# Refining a nanobody against an Eggerthellaceae nucleotidyltransferase

The target is a nucleotidyltransferase from Eggerthellaceae.

Target sequence: MESFEGDGVLDRKTIEYFTVSLAKKYGAKKVSLFGSYARNEATADSDIDILLDKGEIRGMGVLDFQEELASKLGKKVDVVTTVGASERFLKKIERDEVVLYEAS

Starting nanobody, numbered sequentially along the chain: QVQLQESGGGLVQPGGSLRLSCAASGDVSSIIIMGWYRQSPGKQRELVATIQSSGNTNHVYSVKGRFTISRENAKNAWYLQMNSLKPEDTGVYYCHAITRRLRESWGQGTQVTVSS

Folding the sequences together gives this model.
């Protein structure tokens, strides 16, 4: 079990604050929440599912973003990039997707 | 702006207890997340626990069952009750607040040393 992982369910605003802060730091174009947290169905064991439009992020930057966000939130974070996702996957999550940050 | 002041740190033997307090002043009505972080020697600052505007808490696994975050809104304060302390809990503990405008505030830190 990851030492940073916690026992609670996070508020949407908590996830939003940290995600926006890191999205700006790393130069992401767009970051969205999907999965159980986006549907307000999360439990203590739920991962935080993030759809990431990388923007300026390069190389190991996606992994660094994922790990830093997880350590700040105290939850496991699973990042799916828009370039790595199939069209079918993106269509499937579209209904539940919550945009947290979009660069202007 | 929000200002934070910690108190309650000190030297304690393994198995002992301490209660950390954080008092907030300034624009306290804007605070949406209250928390505690710690920095152990040779490591980066890490989350210990948070309490969110809803009252929902999150305690990292390594302190679950031993540490409890709580708040006292009437005093603009939050606390970390630390029980069953271990040498690995040694470090500088920082209180932390996040406001609705995405601004962070940090205390100056209070030393906790768990040693026989």
């Amino acid at each position: 079990m990851e030492s940073f992982e916690g026992d609670g369910v996070l508020d949407r605003k908590t996830i939003e604050y940290f995600t926006v802060s890191l999205a700006k730091k790393y130069g992401a174009k767009k970051v969205s929440l999907f999965g159980s947290y986006a549907r307000n169905e999360a439990t203590a064991d739920s991962d935080i599912d993030i759809l990431l439009d990388k923007g300026e992020i390069r190389g190991m930057g996606v992994l660094d973003f994922q790990e830093e966000l997880a350590s700040k939130l105290g939850k496991k974070v699973d990042v799916v990039t828009t370039v790595g996702a199939s069209e079918r996957f993106l269509k499937k999550i579209e209904r539940d997707e919550v945009v947290l940050y979009e660069a202007s | 702006q929000v200002q934070l002041q910690e108190s309650g740190g000190g030297l304690v033997q393994p198995g002992g207890s301490l209660r950390l307090s954080c008092a907030a002043s300034g624009d306290v009505s804007s605070i949406i997340i209250m928390g505690w972080y710690r920095q152990s020697p040779g490591k980066q600052r890490e989350l210990v626990a948070t309490i969110q505007s809803s009252g929902n808490t999150n305690h990292v696994y390594s302190v679950k069952g031993r540490f409890t975050i709580s708040r006292e809104n009437a005093k603009n304060a939050w606390y970390l009750q630390m029980n069953s302390l271990k040498p690995e809990d040694t470090g500088v503990y920082y209180c932390h607040a996040i406001t609705r405008r995405l601004r962070e505030s940090w205390g100056q830190g209070t030393q906790v040393t768990v040693s026989s």

All structures and binding outcomes here come from prediction, not measurement.

## 1. S54K

Binder S54, in CDR2, hydrogen-bonds to target D11 through both its side chain and its backbone. The S54K variant is predicted to be a much weaker binder than the running best, which for now is the starting design.

The model cannot place this variant reliably on the target. Lysine might seem a natural partner for aspartate, but its long side chain probably cannot reproduce serine's short-range hydrogen bond.

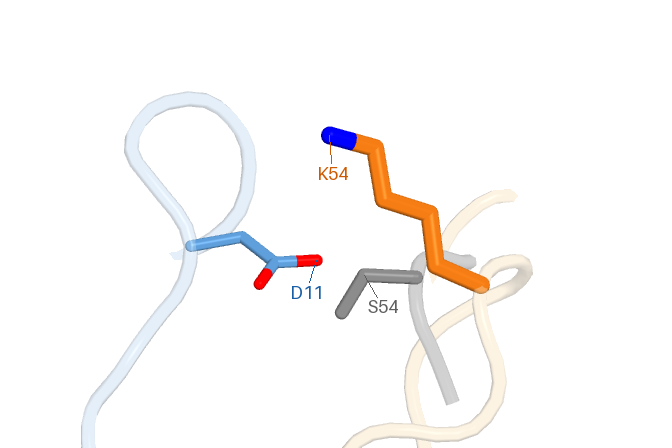
S54K beside target D11, with the old side chain in gray, the new one in orange and target residues in blue. In every panel, a dashed line is a polar contact in that particular model; only those that persist from model to model count as bonds in the text.

## 2. Q52W/S54K

Binder Q52, also in CDR2, lies against target L10 and D11 and hydrogen-bonds to T14 and the backbone of V9 and D11, while S54 bonds to D11. Q52W/S54K likely makes the nanobody a far looser binder than the running best.

No dependable pose emerges. S54K is already very damaging alone, so we learn only that tryptophan at 52 does not rescue it.

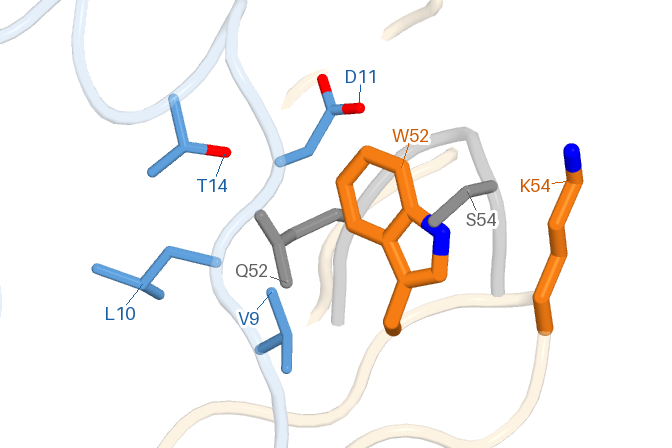
Q52W/S54K with target V9, L10, D11 and T14.

## 3. N56F/L102E

Binder N56 in CDR2 hydrogen-bonds to target D11, and L102 in CDR3 rests on Y17 and V20 of a target helix. Once N56F/L102E is in the sequence, affinity is expected to be far lower.

The binding mode becomes uncertain. Phenylalanine cannot supply the hydrogen bond, and glutamate brings a charge to a hydrophobic contact, so either mutation could be responsible.

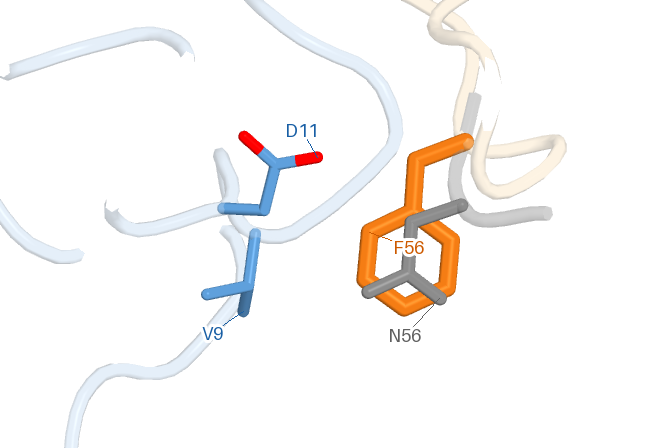
N56F near target V9 and D11.

## 4. I98M/E104D

In the binder's CDR3, I98 sits against target Y17 and F18, while E104 touches Y17 and hydrogen-bonds to it. In the I98M/E104D variant, the modelled interaction with the target is weakened.

There is no trustworthy pose to inspect. Both mutations look conservative, but methionine is more flexible than isoleucine and aspartate has less reach than glutamate, and either difference may matter.

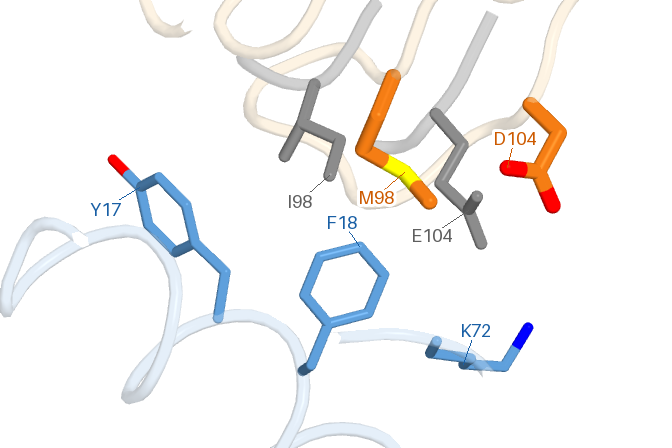
I98M/E104D with target Y17, F18 and K72.

## 5. I32V

Binder I32, in CDR1, makes no consistent contact with the target. When you put I32V into the binder, predicted affinity rises, and this variant becomes the running best.

The pose shifts, and V32 meets target T14, Y17 and F18. Binder I33 also reaches F18, R100 reaches Y17, and K64 forms a salt bridge with D7. In exchange, binder N58 loses its contacts with L10 and L73, and L102 leaves Y17. The smaller side chain may let CDR1 settle more closely on the helix.

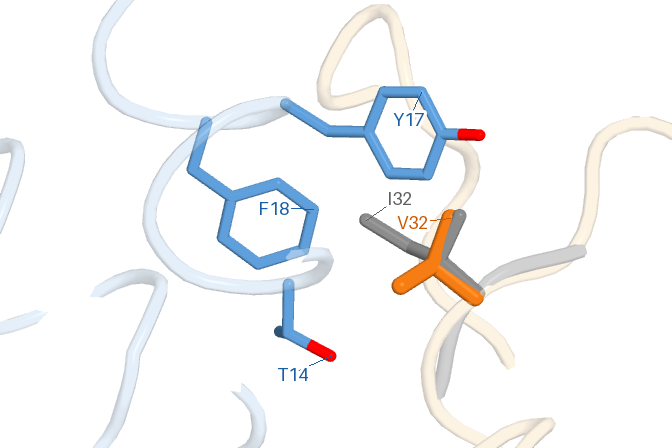
I32V with target T14, Y17 and F18.

## 6. N56G/I98V

Binder N56 hydrogen-bonds to target D11, and I98 now leans on F18. The N56G/I98V variant is predicted to bind much more weakly than the running best.

The model finds no convincing arrangement. Glycine removes the group that bonds to D11, and valine offers less surface to F18, but their effects cannot be separated here.

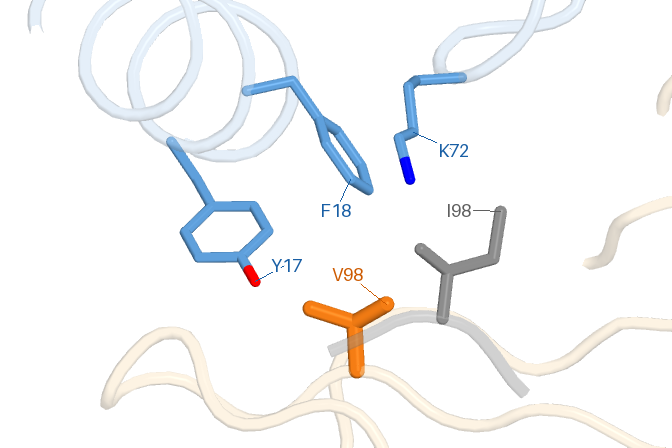
I98V near target Y17, F18 and K72.

## 7. Q52K/N58Y

Binder Q52 holds target V9, L10, D11 and T14. N58, further along CDR2, lies over target G6 and G8 and hydrogen-bonds to the backbone of D7 and G8. Q52K/N58Y likely loosens binding greatly relative to the running best.

The complex is no longer well defined. Lysine cannot both donate and accept hydrogen bonds as glutamine does, and tyrosine may be too large to lie against this loop. Either is a plausible cause.

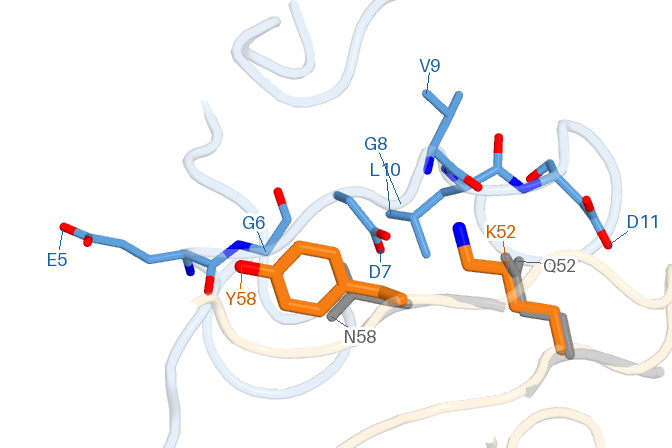
Q52K/N58Y along the target loop from E5 to D11.

## 8. I98F

Binder I98 contacts the aromatic ring of target F18. With I98F in the sequence, computed affinity is far lower.

No reliable pose is available to explain the drop. Aromatic rings often pair well, but with the neighbors it has in this design, phenylalanine may not fit.

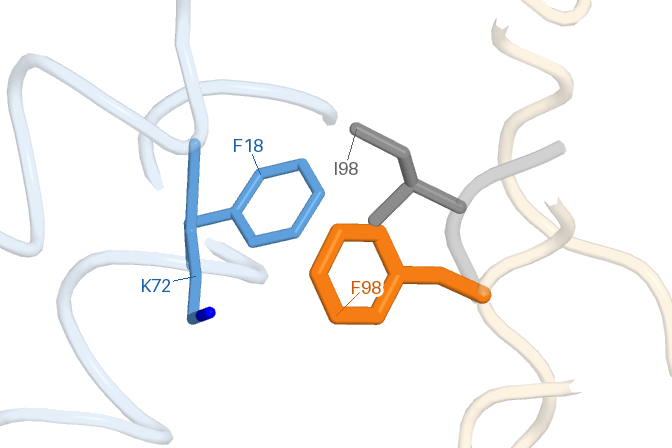
I98F near target F18 and K72.

## 9. I33L

Binder I33, in CDR1, sits against target T14 and F18. In the I33L variant, the predicted interaction is weakened.

L33 touches the same residues, but binder V32 loses T14 and the salt bridge from K64 to target D7 disappears. Leucine branches one carbon further from the backbone than isoleucine, and that change of shape may disturb how the nanobody sits.

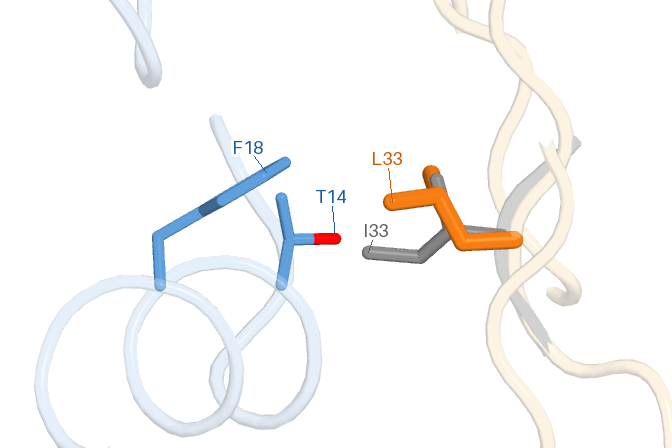
I33L with target T14 and F18.

## 10. I33V/R100E

Binder I33 contacts target T14 and F18, and R100 in CDR3 lies against Y17. When you introduce I33V/R100E, modelled affinity rises, and both mutations join I32V in the running best.

The pose shifts again. V33 keeps T14 but loses F18, and E100 only grazes Y17. Binder V32 loses T14 and F18, and L102 loses F18. CDR2 gains, however: Q52 settles against T14, the S54 backbone bonds to D11, and N58 regains L10. A better-seated CDR2 may outweigh the losses on the helix, though neither mutation can be credited alone.

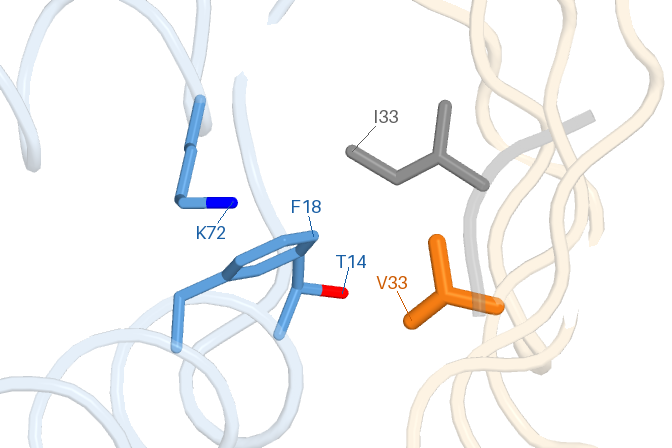
I33V with target T14, F18 and K72.

## 11. N56Y

Binder N56 still hydrogen-bonds to target D11. The N56Y variant is expected to be a far weaker binder than the running best.

It has no well-defined position on the target. Tyrosine can donate a hydrogen bond, but its hydroxyl sits beyond a bulky ring, probably too far out to replace the asparagine amide.

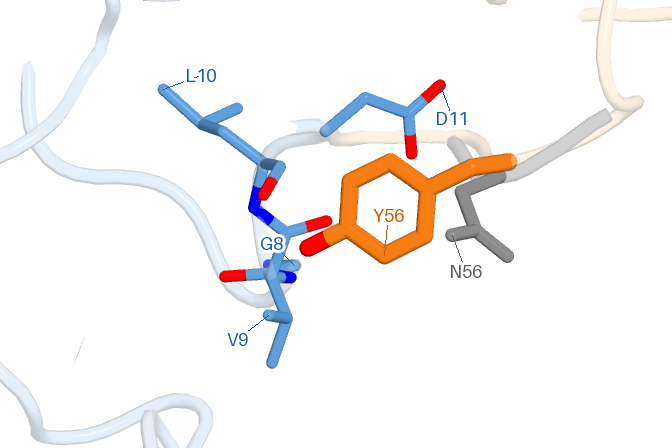
N56Y with target G8, V9, L10 and D11.

## 12. S53V/S54R

In CDR2, binder S53 only brushes target D11, whereas S54 bonds to it through side chain and backbone. S53V/S54R likely makes the nanobody a much looser binder.

The model cannot settle on a pose. Valine may contribute, but the result echoes S54K and suggests that a long, positive side chain is a poor substitute for serine, even beside an aspartate.

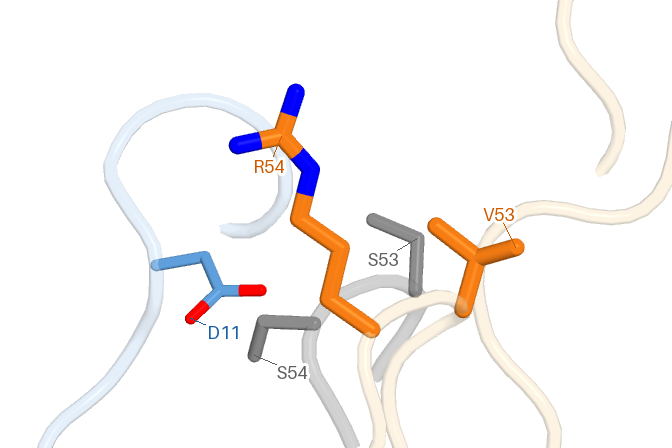
S53V/S54R beside target D11.

## 13. N56S

This mutation puts a shorter polar side chain in place of binder N56, a hydrogen-bond partner of target D11. Once N56S is in place, predicted affinity is far lower.

The placement is again unreliable. Since serine and tyrosine each do badly as single mutations, bulk alone cannot be the explanation. The site probably needs asparagine's particular reach and geometry.

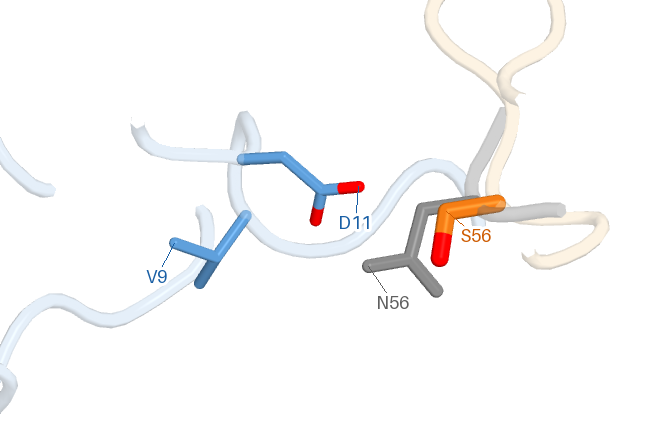
N56S near target V9 and D11.

## 14. N56H/T57S

Binder N56 bonds to target D11, and its CDR2 neighbor T57 makes only glancing contact with D7 and G8. In the N56H/T57S variant, the computed interaction is greatly weakened.

No credible pose results. Histidine can sometimes stand in for asparagine, but this outcome matches the other substitutions at 56. A contribution from T57S cannot be excluded.

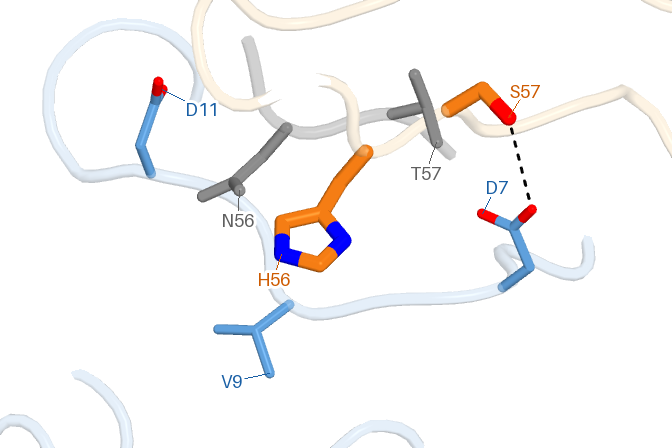
N56H/T57S with target D7, V9 and D11.

## 15. I98F/R103T

In the running best, binder I98 touches target Y17 and F18, while R103, also in CDR3, has no lasting target contact. When you put in I98F/R103T, predicted affinity rises, and both mutations are carried forward.

F98 spans target Y17, F18 and S21, while T103 makes no steady contact. Binder V33 regains F18, and L102 reaches S21. The S54 backbone bond to D11, the K64 salt bridge to D7 and binder H96's contact with F18 are lost.

I98F alone was very unfavorable in variant 8, so context matters. The intervening I33V/R100E, the accompanying R103T, or both may let the ring fit along the helix.

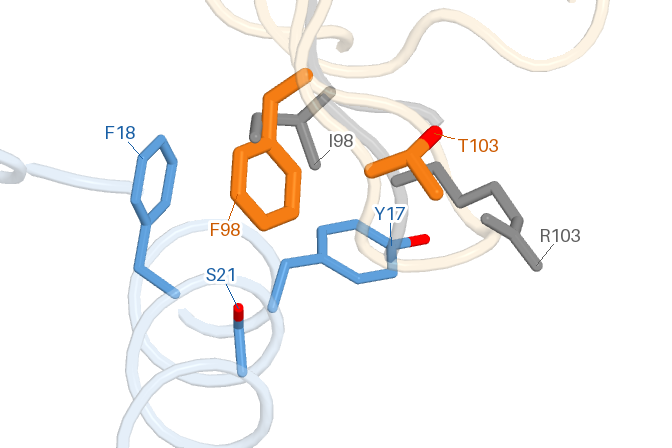
I98F/R103T with target Y17, F18 and S21.

## 16. N58I

Binder N58 lies over target G6, G8 and L10 and hydrogen-bonds to the backbone of D7, G8, L73 and G74. The N58I variant is predicted to bind about as well as the running best, so it is not kept.

I58 gives up those hydrogen bonds but rests against target G6, G8, V9 and L10. Binder Q52 gains a bond to the V9 backbone and K64 recovers its salt bridge with D7, while H59 loses a bond to D7. These gains and losses appear to balance.

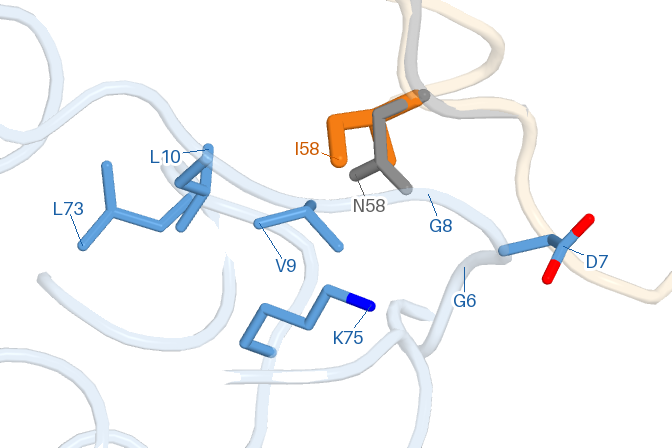
N58I with target G6, D7, G8, V9, L10, L73 and K75.

## What this target wants from a binder

The best design overall is variant 15, which carries I32V/I33V/I98F/R100E/R103T. It has a confidently modelled interface and is predicted to bind far better than the starting nanobody.

Final sequence: QVQLQESGGGLVQPGGSLRLSCAASGDVSSIVVMGWYRQSPGKQRELVATIQSSGNTNHVYSVKGRFTISRENAKNAWYLQMNSLKPEDTGVYYCHAFTERLTESWGQGTQVTVSS

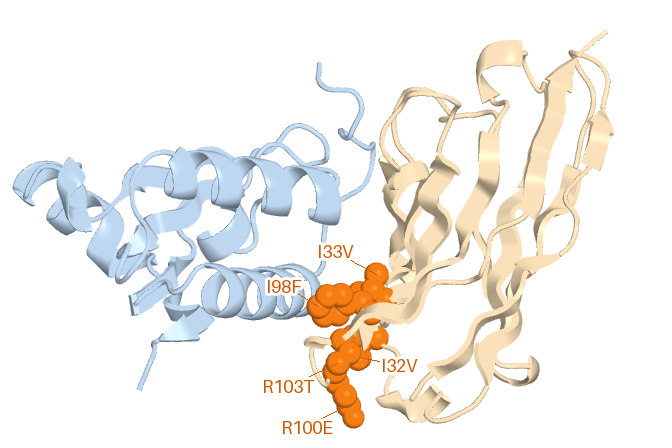
The final complex, with the target in pale blue, the binder in pale orange and side chains that differ from the start as orange spheres.

Around target D11, the predictions favor neutral, polar side chains of the right length: binder Q52, S54 and N56. The evidence is strongest for 54 and 56, where single mutations are very costly, since Q52 changes only in pairs. Avoid long, positive residues at 54 and any replacement of N56.

Along the target's N-terminal loop, binder H59 and Y61 pair backbone to backbone with D7 and E5, supported by V60 and K64. None of these is varied, so their importance is inferred from contacts. Nearby, position 58 accepts either asparagine or isoleucine.

On the helix running from target T14 to K24, the predictions favor well-fitted hydrophobic side chains: compact valines at binder 32 and 33, phenylalanine at 98 and leucine at 102. At the edge, binder E100 touches Y17 and E104 forms a salt bridge with target K72. Avoid leucine at 33, and keep F98 together with V33, E100 and T103, the only setting in which it is predicted to do well.